The target is a DUF1330 domain-containing protein.

Target sequence: MPKAYWIAHVEVSDPETYEKYKAANAAPFAEYGARFVVRGGAQDVREGEAKSRTVVIEFPSLEAAKACYDSATYQAAKAIRDPISQGDLVIVEGYDG

Starting minibinder sequence: MSADELLRSGVIRYIRALKARGITDPEEAERRIVRYFRENEYSEKSIRWSLEILREEAKKIMQ

This is the structural model for those sequences.
Amino acid sequence: MPKAYWIAHVEVSDPETYEKYKAANAAPFAEYGARFVVRGGAQDVREGEAKSRTVVIEFPSLEAAKACYDSATYQAAKAIRDPISQGDLVIVEGYDG
Amino acid sequence: MSADELLRSGVIRYIRALKARGITDPEEAERRIVRYFRENEYSEKSIRWSLEILREEAKKIMQ
């Protein structure tokens, strides 16, 4: 099965509260086999606009990536970040190239 | 709910998910999440917050 990815572009207005979101996301990420590929590393925007933080998380399958997002445990973590961050999150299937 | 309450809620759900899979040793629950924290380089602060809650709640739920 191909891997799948969460790709997120995020602006964070309260870093201390965001750290609590990060603490909370470990449990569902561990359950669904998540592995960080990009975790807020240095960015170089060449075209268009981007938010200040980019995250890419790899999952063993598209099903696992979707199940993690839909899980009650992840949604509890998301509730921590919702009032203090803005952005996009897309779940996309990888390719074996 | 506050951020602290939501974090506790998530740790409780993690413990219950492990119990449903037959893992009823609180120390094993701790070892598993610590392994994930280390493999994914979570901050020391995030680790301390989660472990404090896990230690309290796993004893209640698994025993």
């Amino acid at each position: 099965m191909p891997k799948a990815y969460w790709i997120a572009h995020v602006e964070v207005s309260d870093p201390e509260t965001y750290e609590k979101y990060k603490a909370a996301n470990a449990a569902p990420f561990a359950e669904y086999g998540a592995r960080f590929v990009v975790r807020g590393g240095a960015q170089d925007v060449r075209e268009g606009e981007a938010k200040s933080r980019t995250v890419v998380i790899e999952f063993p399958s598209l099903e696992a990536a979707k199940a993690c997002y839909d899980s009650a445990t992840y949604q509890a973590a998301k509730a921590i970040r919702d009032p203090i961050s803005q952005g996009d999150l897309v779940i996309v299937e990888g390719y074996d190239g | 709910m506050s951020a602290d309450e939501l974090l506790r809620s998530g740790v409780i759900r993690y413990i219950r998910a492990l119990k449903a899979r037959g893992i009823t040793d609180p120390e094993e629950a701790e070892r598993r999440i610590v392994r994930y924290f280390r493999e994914n380089e979570y901050s020391e602060k995030s680790i301390r917050w989660s472990l404090e809650i896990l230690r309290e709640e796993a004893k209640k739920i698994m025993q």

All structures and binding effects described here were predicted by computation, and none is an experimental finding.

The first variant, S46T, changed a serine in binder helix 3 that hydrogen-bonded to target Glu19 and rested against Ala23. With this substitution in place, the binder was predicted to bind far worse, and the starting sequence remained the working design. No reliable bound arrangement emerged, though threonine's extra methyl group may have crowded a tight spot.

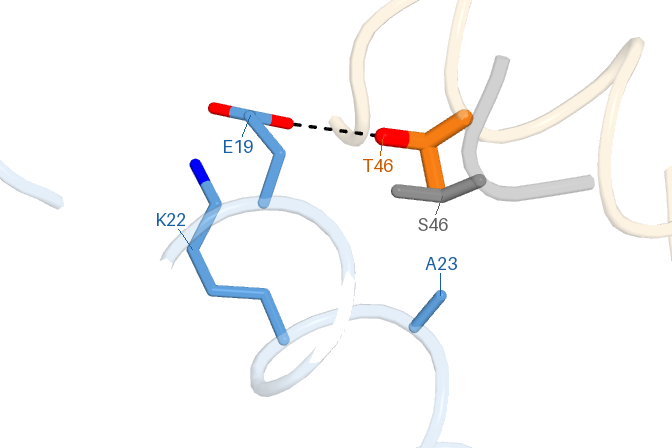
S46T near target Glu19, Lys22 and Ala23, with the old side chain gray, the new one orange and target residues blue. The close-ups each come from a single predicted structure, whose polar contacts are dashed; only those that persist from model to model count as bonds in the text.

G10V replaced a glycine in binder helix 1 that only grazed target Ala27 and Thr73. The modelled grip on the target was far better, and this variant became the working design. Val10 nestled against target Ala24, Ala76 and Ala77, probably filling a hydrophobic hollow that glycine had left empty.

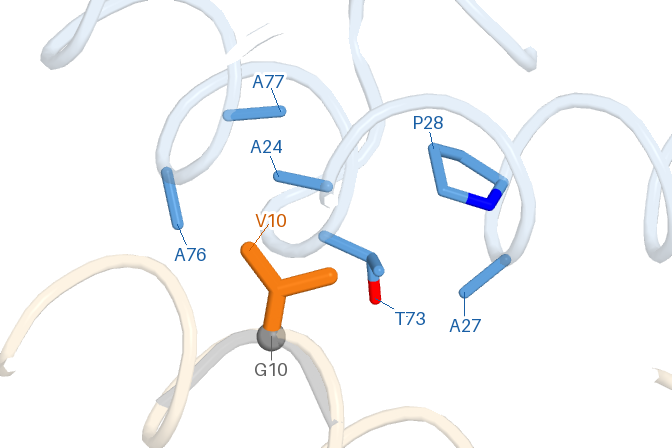
G10V among target Ala24, Ala27, Pro28, Thr73, Ala76 and Ala77.

F37W enlarged a ring in binder helix 2 that lay against target Ala26. The predicted binding verdict was neutral, so Phe37 stayed. Tryptophan only brushed Ala26, suggesting that its extra surface went unused.

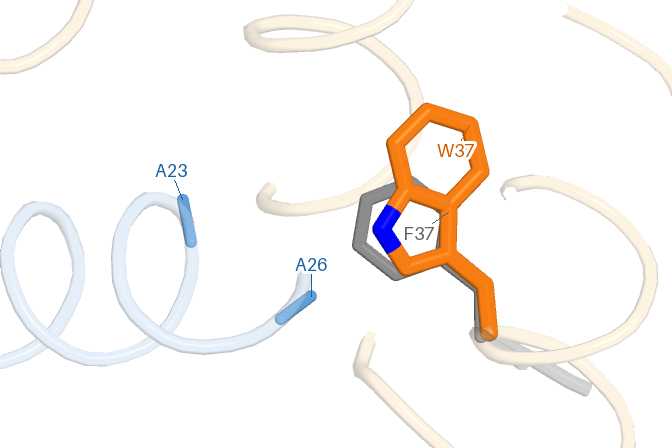
F37W beside target Ala23 and Ala26.

L7V shortened a side chain in binder helix 1 that covered target Ala23 and Ala24. This variant was computed to be a far worse binder than the working design. Val7 contacted target Lys20 and Ile80 instead, while binder Ile33 picked up target Ala27. Valine apparently lacked the reach to cover the alanine pair, and the new contacts did not compensate.

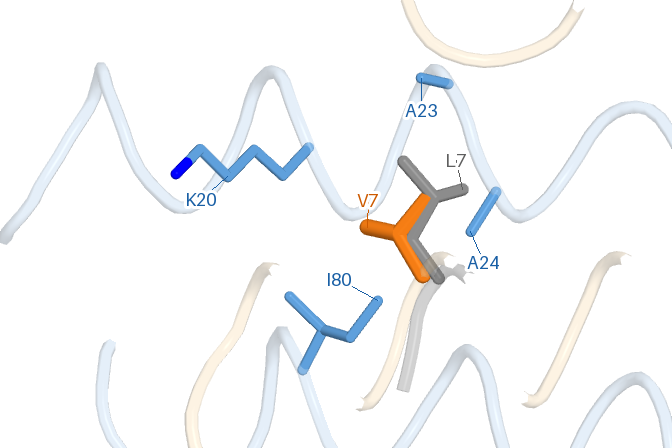
L7V with target Lys20, Ala23, Ala24 and Ile80.

V10Q put glutamine where the binder's valine met target Ala24, Ala76 and Ala77. Binding was expected to decrease sharply relative to the working design. The variant could not be placed on the target with confidence. A long polar side chain probably suits this small hollow poorly, since alanine methyl groups offer an amide no hydrogen bonds.

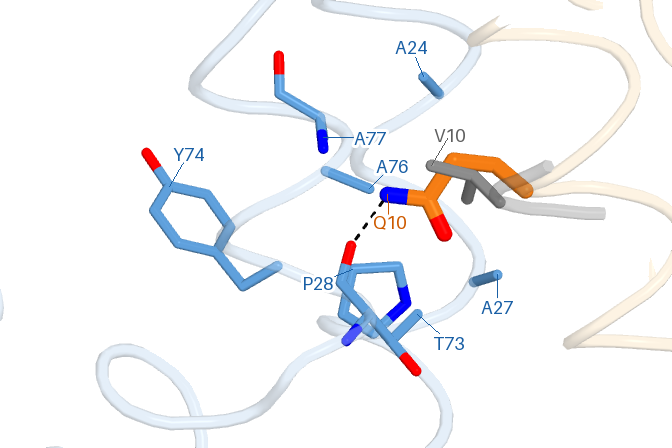
V10Q among target Ala24, Ala27, Pro28, Thr73, Tyr74, Ala76 and Ala77.

L6I altered a leucine in binder helix 1 that touched target Ala79 and Ile80. According to the prediction, the variant bound worse than the working design. Ile6 kept the same partners, and binder Ala3 gained contact with target Ile80, so the contacts did not explain the decline.

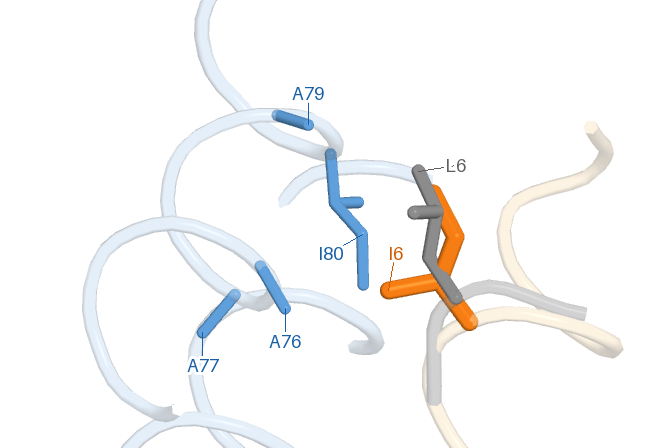
L6I near target Ala76, Ala77, Ala79 and Ile80.

A3I+S43N changed the binder's helix 1 alanine next to target Lys20 and its loop serine that hydrogen-bonded to target Glu19. With both in place, predicted binding was far worse, and neither was kept. Ile3 touched target Thr17, Lys20 and Ile80, and Asn43 still bonded to Glu19, but binder Ser46 lost its hydrogen bonds to that glutamate. Added bulk may have shifted the binder, although the effects of the two substitutions could not be separated.

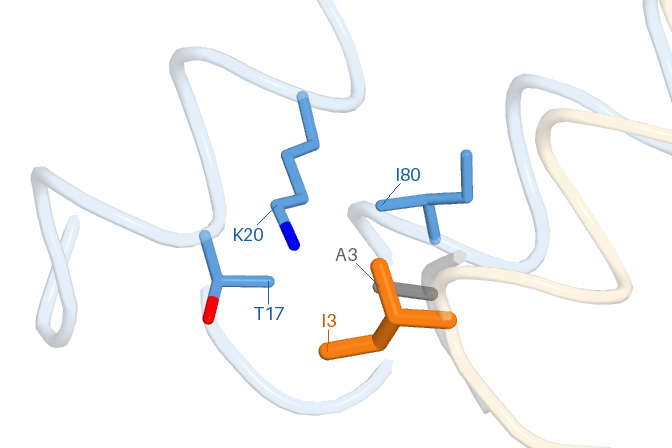
A3I with target Thr17, Lys20 and Ile80.

L6G+R13F changed two residues of binder helix 1, the leucine against target Ala79 and Ile80 and the arginine against target Ala72 and Thr73. This binder was modelled to grip the target better, and both substitutions entered the working design. Phe13 kept arginine's partners and added target Ala76, while Gly6 only skimmed Ile80. Binder Ile33 gained target Ala27, but binder Glu41 and Tyr42 lost their contacts with target Arg39, and binder Ser43 its hydrogen bond to target Glu19. An aromatic ring on a largely nonpolar patch may have outweighed these losses, though neither substitution was tested alone.

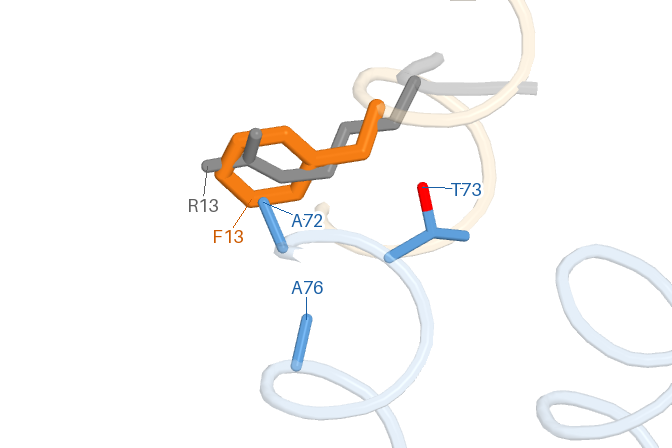
R13F beside target Ala72, Thr73 and Ala76.

S46A removed the hydroxyl from binder Ser46, which in the working design now simply rested against target Ala23. The computed verdict on binding was neutral, and serine was retained. Alanine made the same contact. Taken with the threonine result, this suggested that small size mattered more here than a hydroxyl.

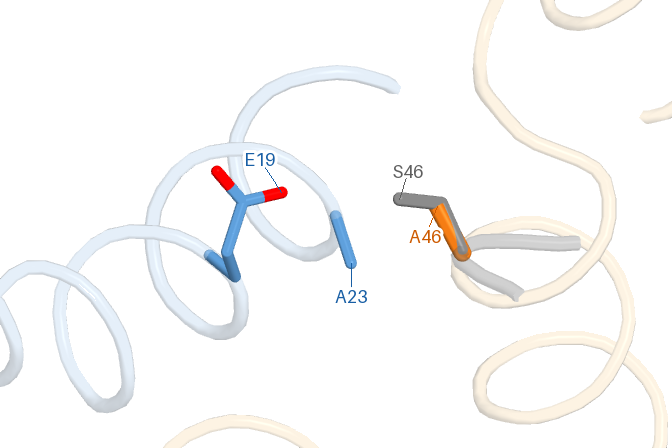
S46A near target Glu19 and Ala23.

Y42N replaced a binder loop tyrosine that hydrogen-bonded to target Asn25 and lay against Ala26 and Phe36. The variant was predicted to be a much poorer binder than the working design. No dependable complex was obtained. Asparagine can form hydrogen bonds, but it probably could not match the ring's reach or nonpolar surface.

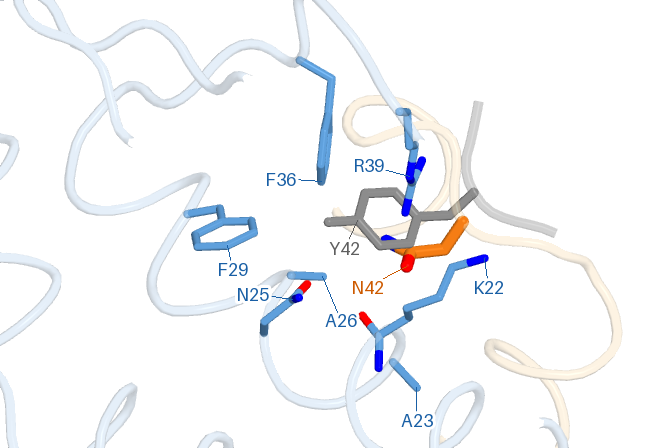
Y42N among target Lys22, Ala23, Asn25, Ala26, Phe29, Phe36 and Arg39.

W49E+S50F altered binder helix 3, where the tryptophan lay across target Glu19 and Lys20 and the serine scarcely reached target Ala23. Binding was expected to fall far below that of the working design. Glu49 formed a salt bridge with Lys20 and Phe50 contacted Ala23, while binder Tyr36 lost its hydrogen bond to the backbone of target Ala34. An exposed salt bridge may have been a poor exchange for tryptophan's broad face, but this variant alone could not assign the blame.

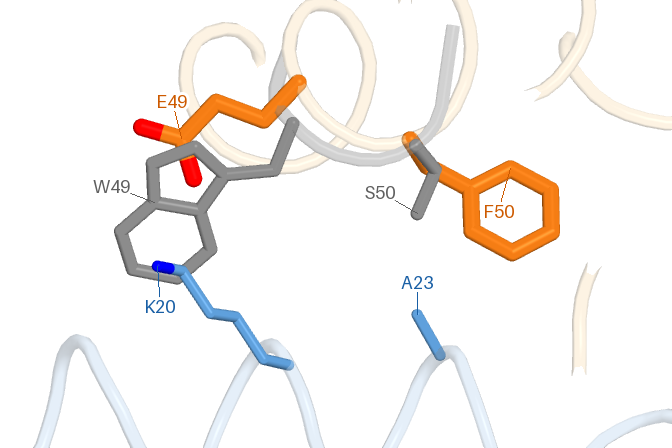
W49E+S50F near target Lys20 and Ala23, with the old binder laid onto the new pose.

W49Y placed a smaller aromatic ring at the binder position covering target Glu19 and Lys20. According to the prediction, it bound far worse than the working design. Its placement on the target was uncertain. Aromatic character alone seemed insufficient, perhaps because the larger indole was needed to span the aliphatic stems of those charged side chains.

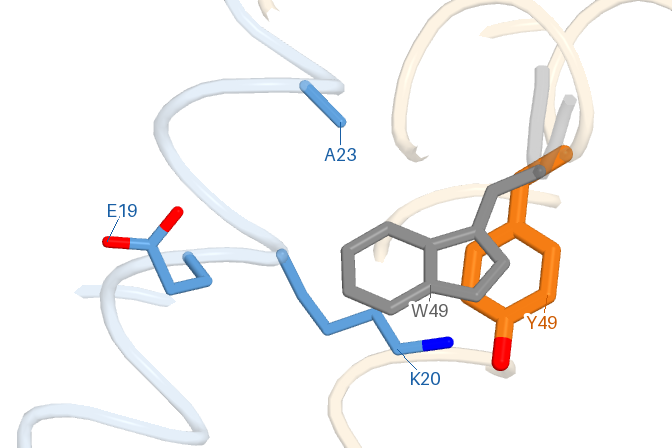
W49Y near target Glu19, Lys20 and Ala23, with the variant laid onto the earlier design's pose.

A3V enlarged the binder alanine that touched target Lys20. With valine in place, modelled binding was much weaker, so Ala3 stayed. Val3 still met Lys20, but binder Leu7 lost contact with target Ala23. A branched side chain here may have nudged helix 1 out of position, which would also fit the earlier variant containing Ile3.

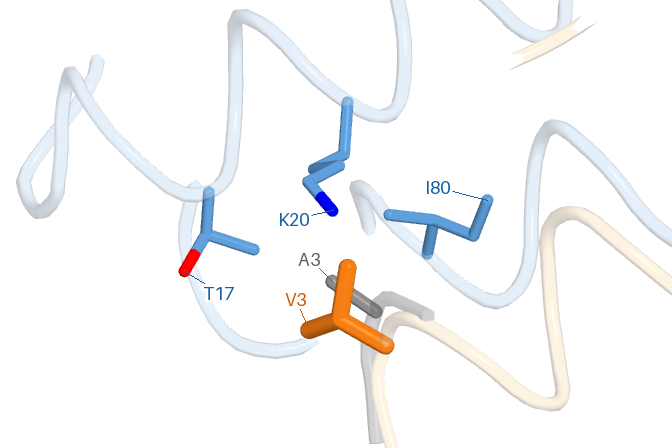
A3V with target Thr17, Lys20 and Ile80.

A17R+Y36V changed an alanine in binder helix 1 that lightly touched target Glu31, and a tyrosine in helix 2 that contacted target Ala26, Phe29 and Ala30 and hydrogen-bonded to the Ala34 backbone. The predicted grip was far worse, and the pair was dropped. Arg17 formed a salt bridge with Glu31, whereas Val36 kept only Ala26 and Ala30. Binder Ile33 lost target Ala26, and binder Glu41 regained its backbone hydrogen bond to target Arg39. Losing the tyrosine plausibly cost more than the new polar contacts returned, although neither substitution was isolated.

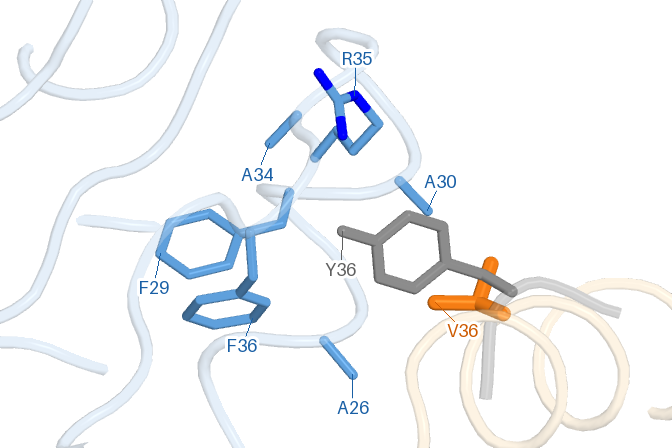
Y36V among target Ala26, Phe29, Ala30, Ala34, Arg35 and Phe36.

S50F, on its own, replaced the binder serine that just reached target Ala23. The predicted binding verdict was favorable, and Phe50 joined the working design. The ring settled against target Ala27, which binder Ile33 gave up, and probably buried more of the alanine-rich surface. This pointed to W49E as the likely liability in the earlier pair.

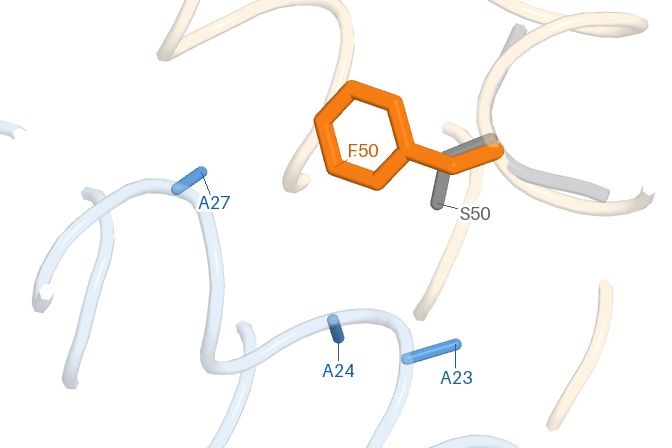
S50F beside target Ala23, Ala24 and Ala27.

F13L+Y14F changed neighboring rings in binder helix 1, the first against target Ala72, Thr73 and Ala76 and the second against target Ala27. The variant was computed to be about as good a binder as the working design and was not adopted. Leu13 lost Ala76, while Phe14 kept Ala27 and added target Glu31. Either both substitutions mattered little or their effects cancelled.

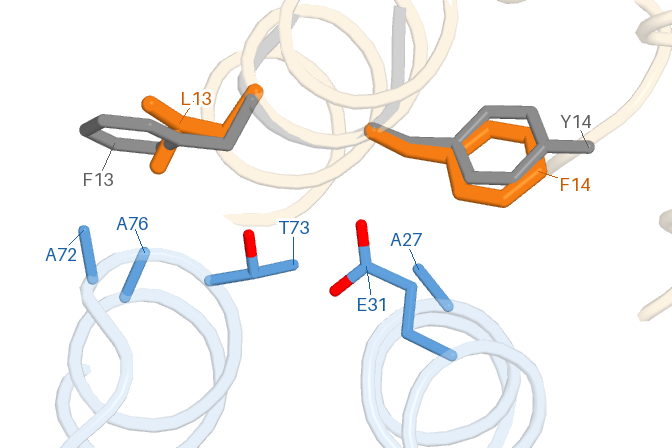
F13L+Y14F with target Ala27, Glu31, Ala72, Thr73 and Ala76.

The best design overall carried L6G+G10V+R13F+S50F. It had a confidently modelled interface and was predicted to bind far better than the starting design.

Final sequence: MSADEGLRSVVIFYIRALKARGITDPEEAERRIVRYFRENEYSEKSIRWFLEILREEAKKIMQ

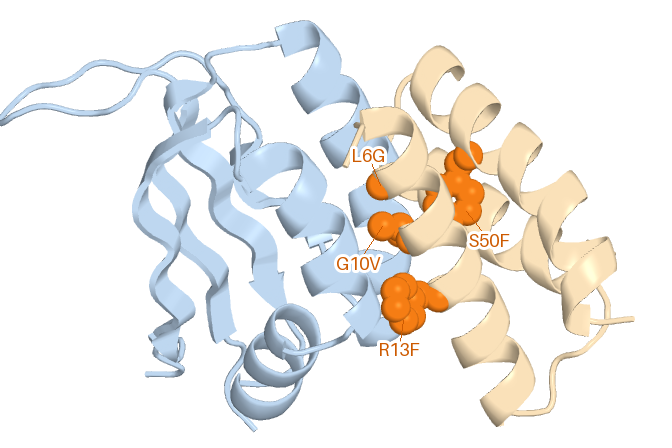
The final complex, with the target pale blue, the binder pale orange and the side chains that differ from the start as orange spheres.

Taken together, the predictions favored a binder that covered this target's alanine-rich helices with nonpolar side chains of well-matched size. On binder helix 1, that meant leucine at position 7 over target Ala23 and Ala24, and valine at 10 among target Ala24, Ala76 and Ala77. A hydrophobic residue at binder position 13 also appeared suitable, though it was tested only in paired substitutions. On helix 3, the predictions favored tryptophan at 49 across target Glu19 and Lys20, and phenylalanine at 50 against target Ala27. Binder Tyr42 and, on less direct evidence, Tyr36 were worth keeping, each combining ring contacts with a hydrogen bond.

Binder positions 3 and 46 did best with small side chains, and a larger ring at 37 brought no predicted gain. The changes to avoid were branching next to the backbone at 3, 6 or 46, a shorter side chain at 7, glycine or a long polar residue at 10, and smaller replacements for the aromatics at 42 and 49. Neither variant that gained a salt bridge while giving up an interface aromatic came close to the working design in predicted binding.